Engineer: The target is the bacterial enamine deaminase RidA: MGKKTLNPEGMPIPRGSYCQVAIAKPGRMVFIAGNTASDPEGNVVGVGDIRAQTRYTLEKLKRGVEAAGGTVQDIVSMTVFTTDARYHPAVNEVRREFLGSDFPTSTMVQIVALARPELLVEINAIAVVPESAVKDD

The starting nanobody, numbered sequentially along its chain, is: EVQLLESGGGLVQPGGSLRLSCAASGRISSMSALAWFRQAPGKERELVSEISKLGNTRYADSVKGRFTISRDNSKNTLYLQMNSLKPEDTAVYYCNALDELEYETVEYWGQGTLVTVSS

This is the structural model for those sequences.
């Protein structure tokens, strides 16, 4: 009943941690703002370390979807901004381990800069949290 | 640089089982992901199953519950246990290794092993 992923005929098979198409059943749409490796005090976690920044950023997205009653598996789409396209393999590896399976769609692009010079990656997400199989209402 | 060699393919009747092996010349424990792909005649190659460096697994819907990916780092070998085989599982099966380094992605392929499921 949740997200279904597929690779349409004629599209490349993704080797990164994403899918070509994700189809969500009706549910609560959850929009999660762009997050970076800034902690609650505004300090940057993992300065100079794309893998650490990616993991921290993904943990914040996880907290966002969990606050809405979902899991990271309910994330349908991500947009990833990096300050260097050469970081993209490392982002894919961290995200693969973090999500495990049922990867979201993804756009990953290099941009000139993020809000602070120490930030290397920013990720936003859209999730759809499906209705429970057991309805209590 | 890393060589992959599949084995264990063959002819099997529907409902049968096969176990594919993929021996690697390089350490598989360091790869970001190891995978099995397949390509049936006249069809595009598709991902069958993947296992990550830390052991997370995923499967194509068409094989979930019937196929099991595993690896043995001490033998430097990737496996695919295929149970309850169906004619639509007939394909050449390829071993694949992916290394997502900080500044590049490197991918290795085996030559393939044929699995034929027919009565």
């Amino acid at each position: 009943m949740g997200k279904k992923t597929l690779n349409p005929e004629g599209m490349p098979i993704p080797r990164g941690s994403y899918c070509q198409v994700a189809i969500a059943k009706p549910g609560r749409m959850v929009f999660i703002a762009g997050n970076t490796a800034s902690d609650p005090e505004g300090n940057v976690v993992g300065v100079g370390d794309i893998r650490a920044q990616t993991r921290y950023t993904l943990e914040k997205l996880k907290r966002g979807v969990e606050a809405a009653g979902g899991t990271v598996q309910d994330i349908v789409s991500m947009t990833v901004f990096t300050t260097d396209a050469r970081y993209h393999p490392a982002v894919n590896e961290v995200r693969r381990e973090f999500l495990g399976s049922d990867f979201p769609t993804s756009t990953m692009v290099q941009i000139v800069a993020l809000a602070r010079p120490e930030l290397l990656v920013e990720i936003n997400a859209i999730a759809v949290v499906p209705e429970s199989a057991v309805k209590d209402d | 640089e890393v060589q992959l060699l599949e084995s264990g393919g063959g002819l099997v009747q529907p409902g049968g089982s096969l176990r594919l092996s993929c021996a690697a010349s390089g350490r598989i424990s360091s790869m970001s992901a190891l995978a099995w792909f397949r390509q049936a005649p006249g069809k595009e190659r598709e991902l069958v199953s993947e296992i990550s460096k830390l052991g997370n697994t995923r499967y194509a819907d068409s094989v979930k519950g019937r196929f099991t990916i595993s690896r043995d780092n001490s033998k430097n070998t990737l496996y695919l246990q295929m149970n309850s085989l169906k004619p639509e599982d007939t394909a050449v099966y390829y071993c694949n290794a992916l290394d997502e380094l900080e500044y590049e992605t490197v991918e290795y392929w085996g030559q393939g092993t044929l699995v034929t499921v027919s009565s």

All structures and binding effects here, however plausible, are computed rather than measured.

What does T57→R + L101→R + Y103→V do in the first round?

Analyst: Predicted affinity is higher, making this the incumbent, the design to build on. Binder position 57 in CDR2 loses its faint contact with target G100 and S101. In CDR3, position 101 grazes target R51 and E93 instead of R51, P89 and A90, while the smaller V103 keeps target R86 but loses Y87. Elsewhere, binder E102 leaves target I50, and two like-charge pairings disappear: binder R58 with target R96, and binder D99 with target E93. Less repulsion may help, but this round singles out no mutation.

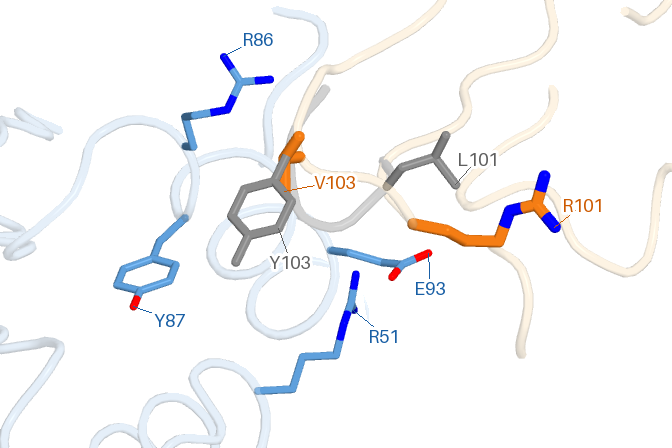
Y103→V and L101→R are shown near target R51, R86, Y87 and E93, with old side chains gray, new ones orange and target residues blue. These views use one predicted model apiece and draw its polar contacts as dashes; a bond that most other predictions lack is treated as absent in the text.

Engineer: What about the reversion R57→T?

Analyst: It lowers predicted affinity, so R57 stays. The arginine has no lasting contact with the target, whereas threonine brushes target S101. The contacts don't explain the preference.

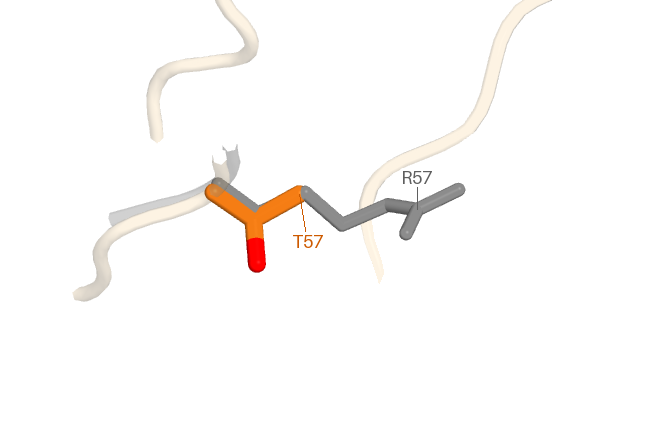
R57→T is shown with no target residue near enough to draw.

Engineer: And S32→F, in CDR1?

Analyst: Predicted affinity is far lower. Serine lies against target E93 and hydrogen-bonds to it, while the variant has no reliable bound structure. Phenylalanine cannot make that bond and is probably too bulky here.

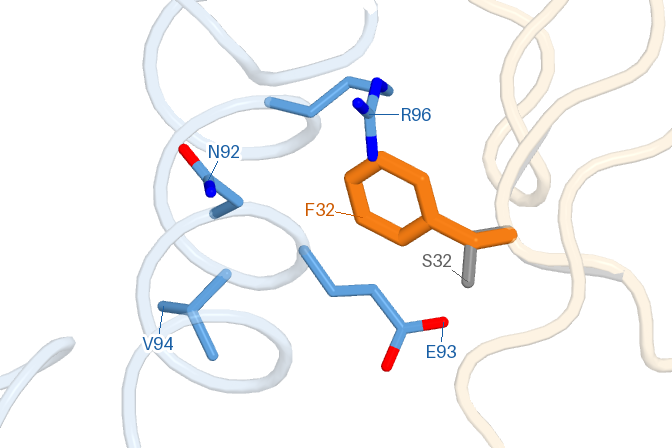
S32→F is overlaid on the incumbent's pose beside target N92, E93, V94 and R96.

Engineer: How does E100→D + R101→H + T105→Y fare?

Analyst: It gives much lower predicted affinity. Binder E100 normally forms a salt bridge with target R96, nestles against P89, N92 and E93, and makes hydrogen bonds with target R51 and the E93 backbone. Binder R101 and T105 make only glancing contact. The shorter aspartate may fail to reach, but the variant's placement is uncertain and any of the mutations could contribute.

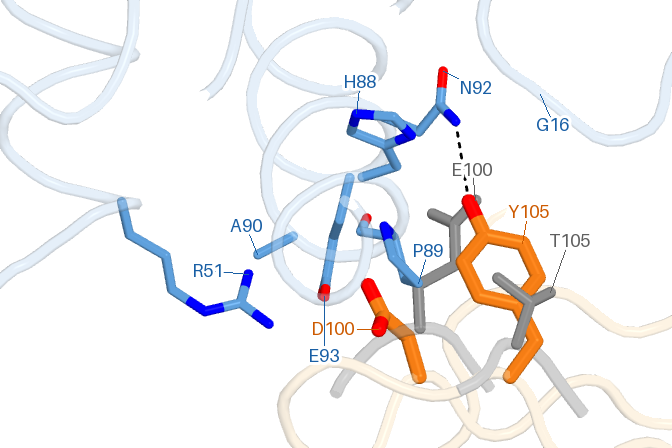
E100→D and T105→Y appear with target residues including R51, P89, N92 and E93.

Engineer: What happens with S32→L + L54→I + E100→Q?

Analyst: Predicted affinity falls steeply, and no dependable complex emerges. Leucine lacks the hydroxyl that binder S32 offers target E93, and neutral glutamine cannot form a salt bridge with target R96. Isoleucine branches closer to the backbone, which at binder position 54 bonds to target E97. These possible costs cannot be separated here.

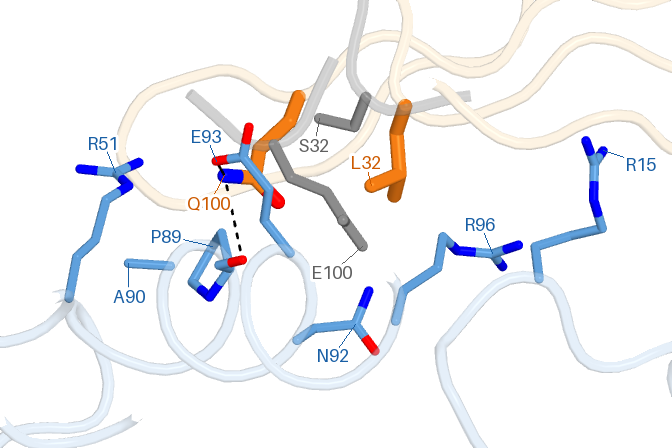
E100→Q and S32→L appear with target residues including R51, E93 and R96.

Engineer: And S52→I + E100→G + R101→G?

Analyst: Predicted affinity is far lower, with the binding mode unresolved. Binder S52 rests on target R96 and hydrogen-bonds to target E97, a bond isoleucine's side chain cannot make. Glycine removes the binder's E100 carboxylate, and adjacent glycines may also loosen CDR3.

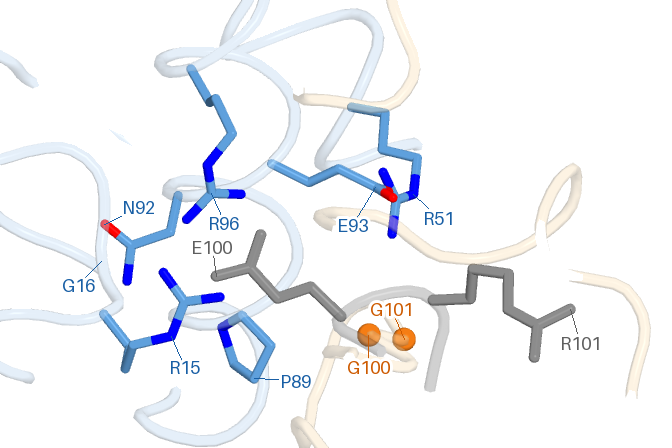
E100→G and R101→G are overlaid on the incumbent's pose near target R51, P89, E93 and R96.

Engineer: What does R101→G do alone?

Analyst: Predicted affinity is essentially unchanged, and the incumbent keeps R101. Either residue only skims target R51 and E93, so this side chain seems dispensable. That points toward the other mutations, or their combination with this one, for the previous round's loss.

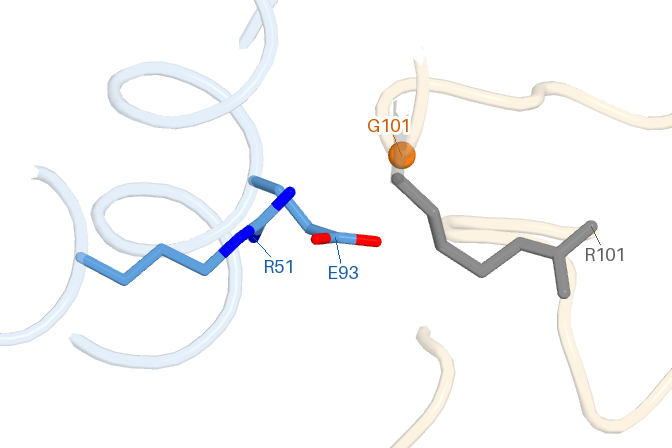
R101→G is shown beside target R51 and E93.

Engineer: How about S32→N + E100→D + E102→D?

Analyst: Predicted affinity drops sharply. These mutations preserve polarity or charge but alter length: binder position 32 grows beside target E93, position 100 shortens opposite target R96, and position 102 shortens where it brushes target P89. Exact reach may matter, though there is no trustworthy new structure to confirm it.

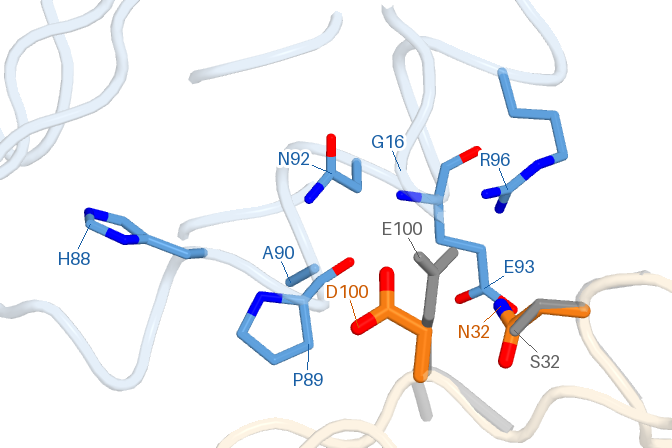
E100→D and S32→N are overlaid on the incumbent's pose near target P89, N92, E93 and R96.

Engineer: What comes of S32→A + L54→R + E104→K?

Analyst: Much lower predicted affinity, and no well-defined complex. Alanine removes the hydroxyl bonded to target E93. Arginine replaces the leucine lying against target E97, and lysine reverses a binder charge near target P89. The lost hydrogen bond is a plausible cause, but is not isolated.

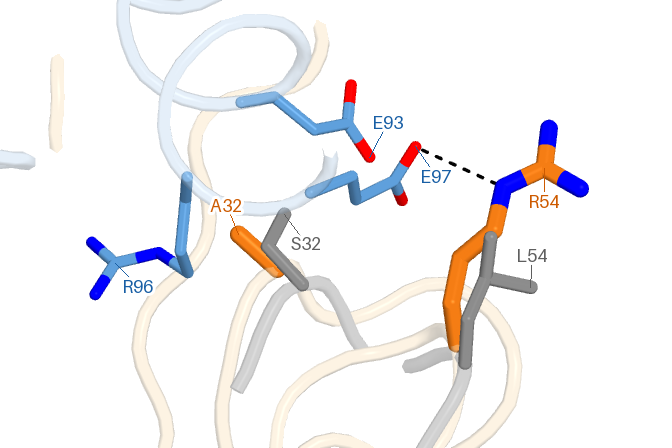
L54→R and S32→A appear with target E93, R96 and E97.

Engineer: And K53→R + V103→Y + T105→I?

Analyst: This round has lower predicted affinity. Binder R53 retains lysine's salt bridge to target E93 and its backbone hydrogen bond to target E97. Binder Y103 leans on target R86 as valine does, and I105 meets target P89 more fully than threonine. Nothing in those contacts accounts for the decline.

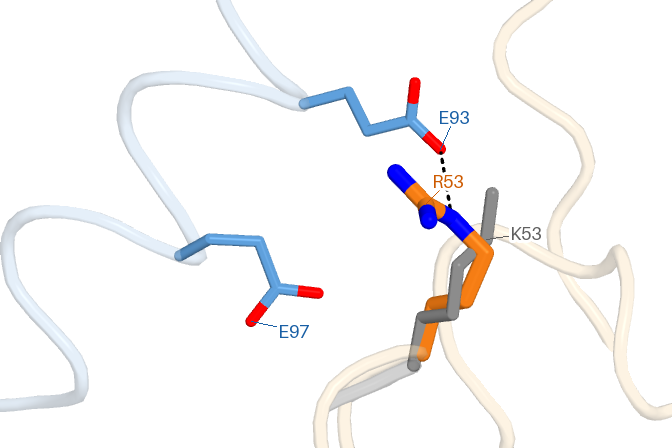
K53→R is shown with target E93 and E97.

Engineer: What about A35→T, in CDR1?

Analyst: Predicted affinity rises, and this becomes the incumbent. Alanine scarcely reaches target R15, whereas threonine hydrogen-bonds to it. Binder E50, N96 and E107 already engage that arginine, and a small hydroxyl probably helps by giving its guanidinium group another partner without crowding them.

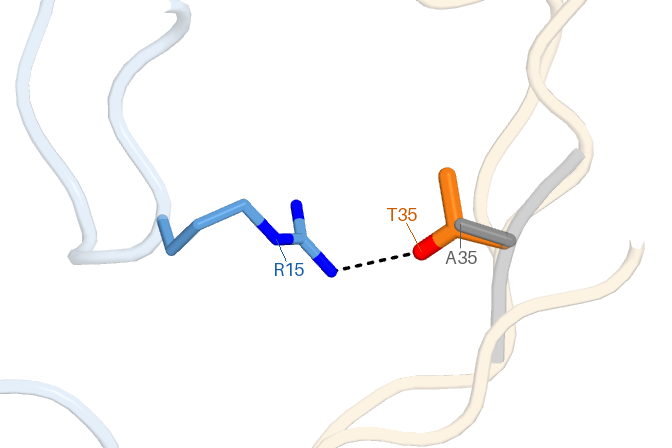
A35→T is shown beside target R15.

Engineer: How does E50→R + S52→R + E100→T turn out?

Analyst: Predicted affinity is far below the incumbent's, and the variant cannot be placed with confidence. Binder E50 forms salt bridges with target R15 and R96, while binder S52 and E100 also meet R96. Removing both acids and adding arginines probably turns attraction into repulsion.

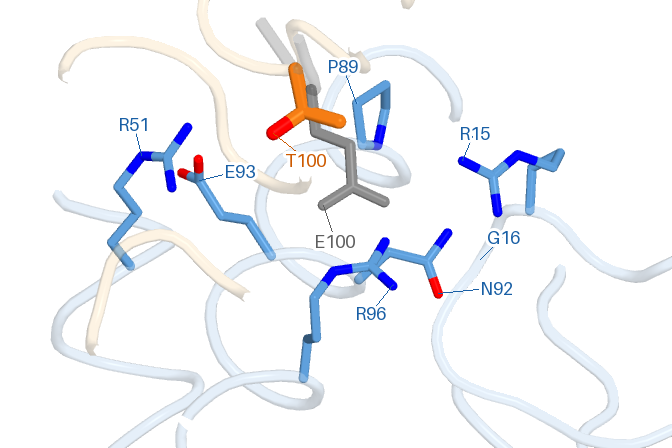
E100→T is overlaid on the incumbent's pose near target R15, R51, E93 and R96.

Engineer: And L54→S, in CDR2?

Analyst: Predicted affinity goes down. Serine keeps the backbone hydrogen bond to target E97 and adds one from its side chain, but leucine's packing is gone, and binder N56 loses its bond to the E97 side chain. The new bond apparently fails to repay those losses.

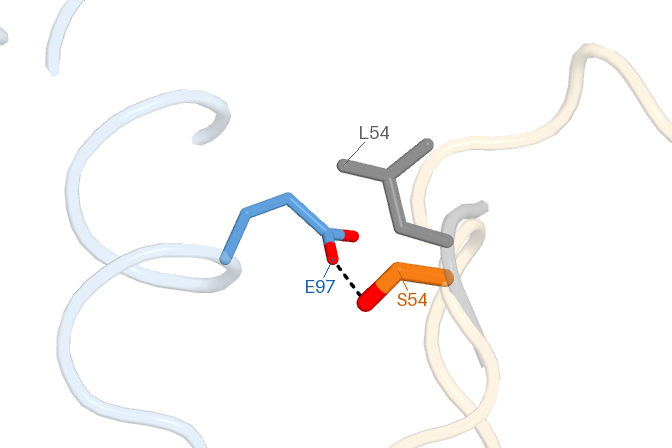
L54→S is shown beside target E97.

Engineer: What does S32→L do by itself?

Analyst: It leaves predicted affinity far lower, with no convincing bound arrangement. As with phenylalanine, a larger hydrophobic group replaces the hydroxyl at target E93. Alanine and asparagine also appear only in losing combinations, consistent with a need for both small size and hydrogen bonding.

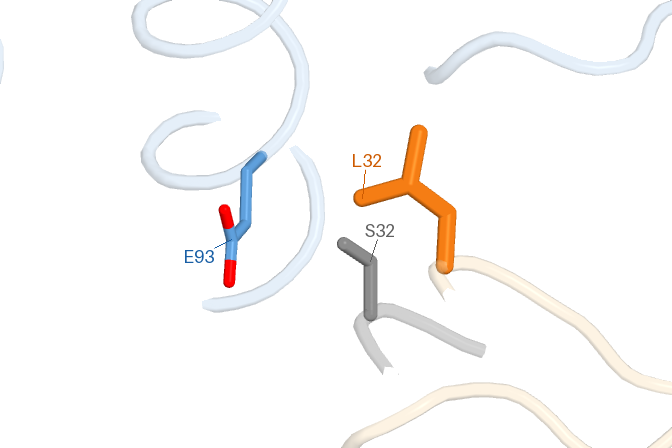
S32→L is shown beside target E93.

Engineer: What about D99→R + R101→G + V103→Y?

Analyst: Predicted affinity is higher, and all three mutations join the incumbent. Binder position 99 has no persistent target contact before or after. Binder G101 grazes target R51 as well as the P89 and A90 that arginine brushes, and position 103 stays against target R86. These contacts leave the gain unexplained. R101→G alone is neutral earlier and V103→Y also occurs in a losing set, so the charge reversal at 99 is a candidate, but it is never tested alone.

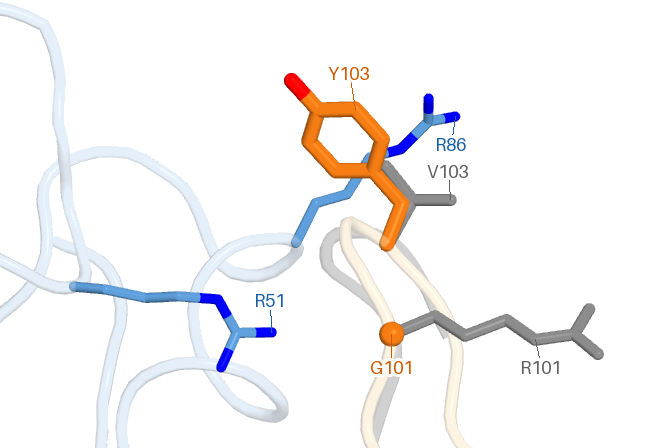
R101→G and V103→Y appear with target R51 and R86.

Engineer: Which design is best overall?

Analyst: This incumbent, with far higher predicted affinity than the start and a confidently modelled interface. It carries A35→T + T57→R + D99→R + L101→G, with Y103 restored: EVQLLESGGGLVQPGGSLRLSCAASGRISSMSALTWFRQAPGKERELVSEISKLGNRRYADSVKGRFTISRDNSKNTLYLQMNSLKPEDTAVYYCNALREGEYETVEYWGQGTLVTVSS

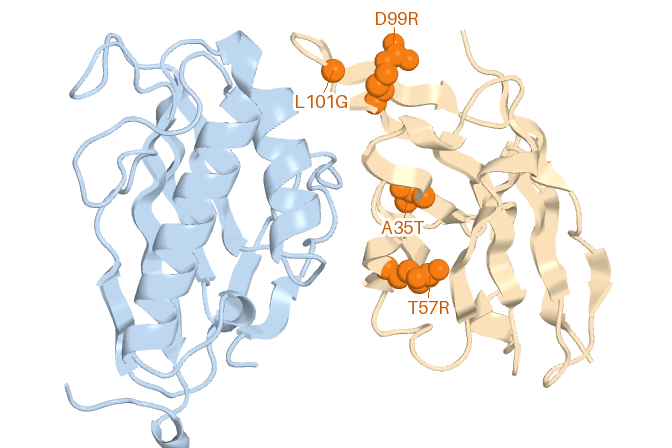
The whole final complex shows the target in pale blue and the binder in pale orange, with side chains that differ from the start as orange spheres.

Engineer: What does this target want from a binder?

Analyst: The predictions favor acids facing its arginines: binder E50 at target R15 and R96, binder E100 at R96, and binder E107 at R15. Target R15 also suits hydrogen-bond partners at binder T35 and N96, and hydrophobic support from binder F37 and L98.

Along the target helix bearing E93 and E97, they favor a binder with small hydroxyls at S32 and S52, a positive charge at K53, hydrophobic packing at L54 and an amide at N56. Binder position 101 tolerates very different sizes. Arginine is favored at 57, and possibly 99, without a direct contact to explain it.

They argue against bulk at binder position 32 and against trading L54's packing for serine's hydrogen bond. Replacing binder E50 or E100 also looks risky, though that evidence comes only from combined mutations.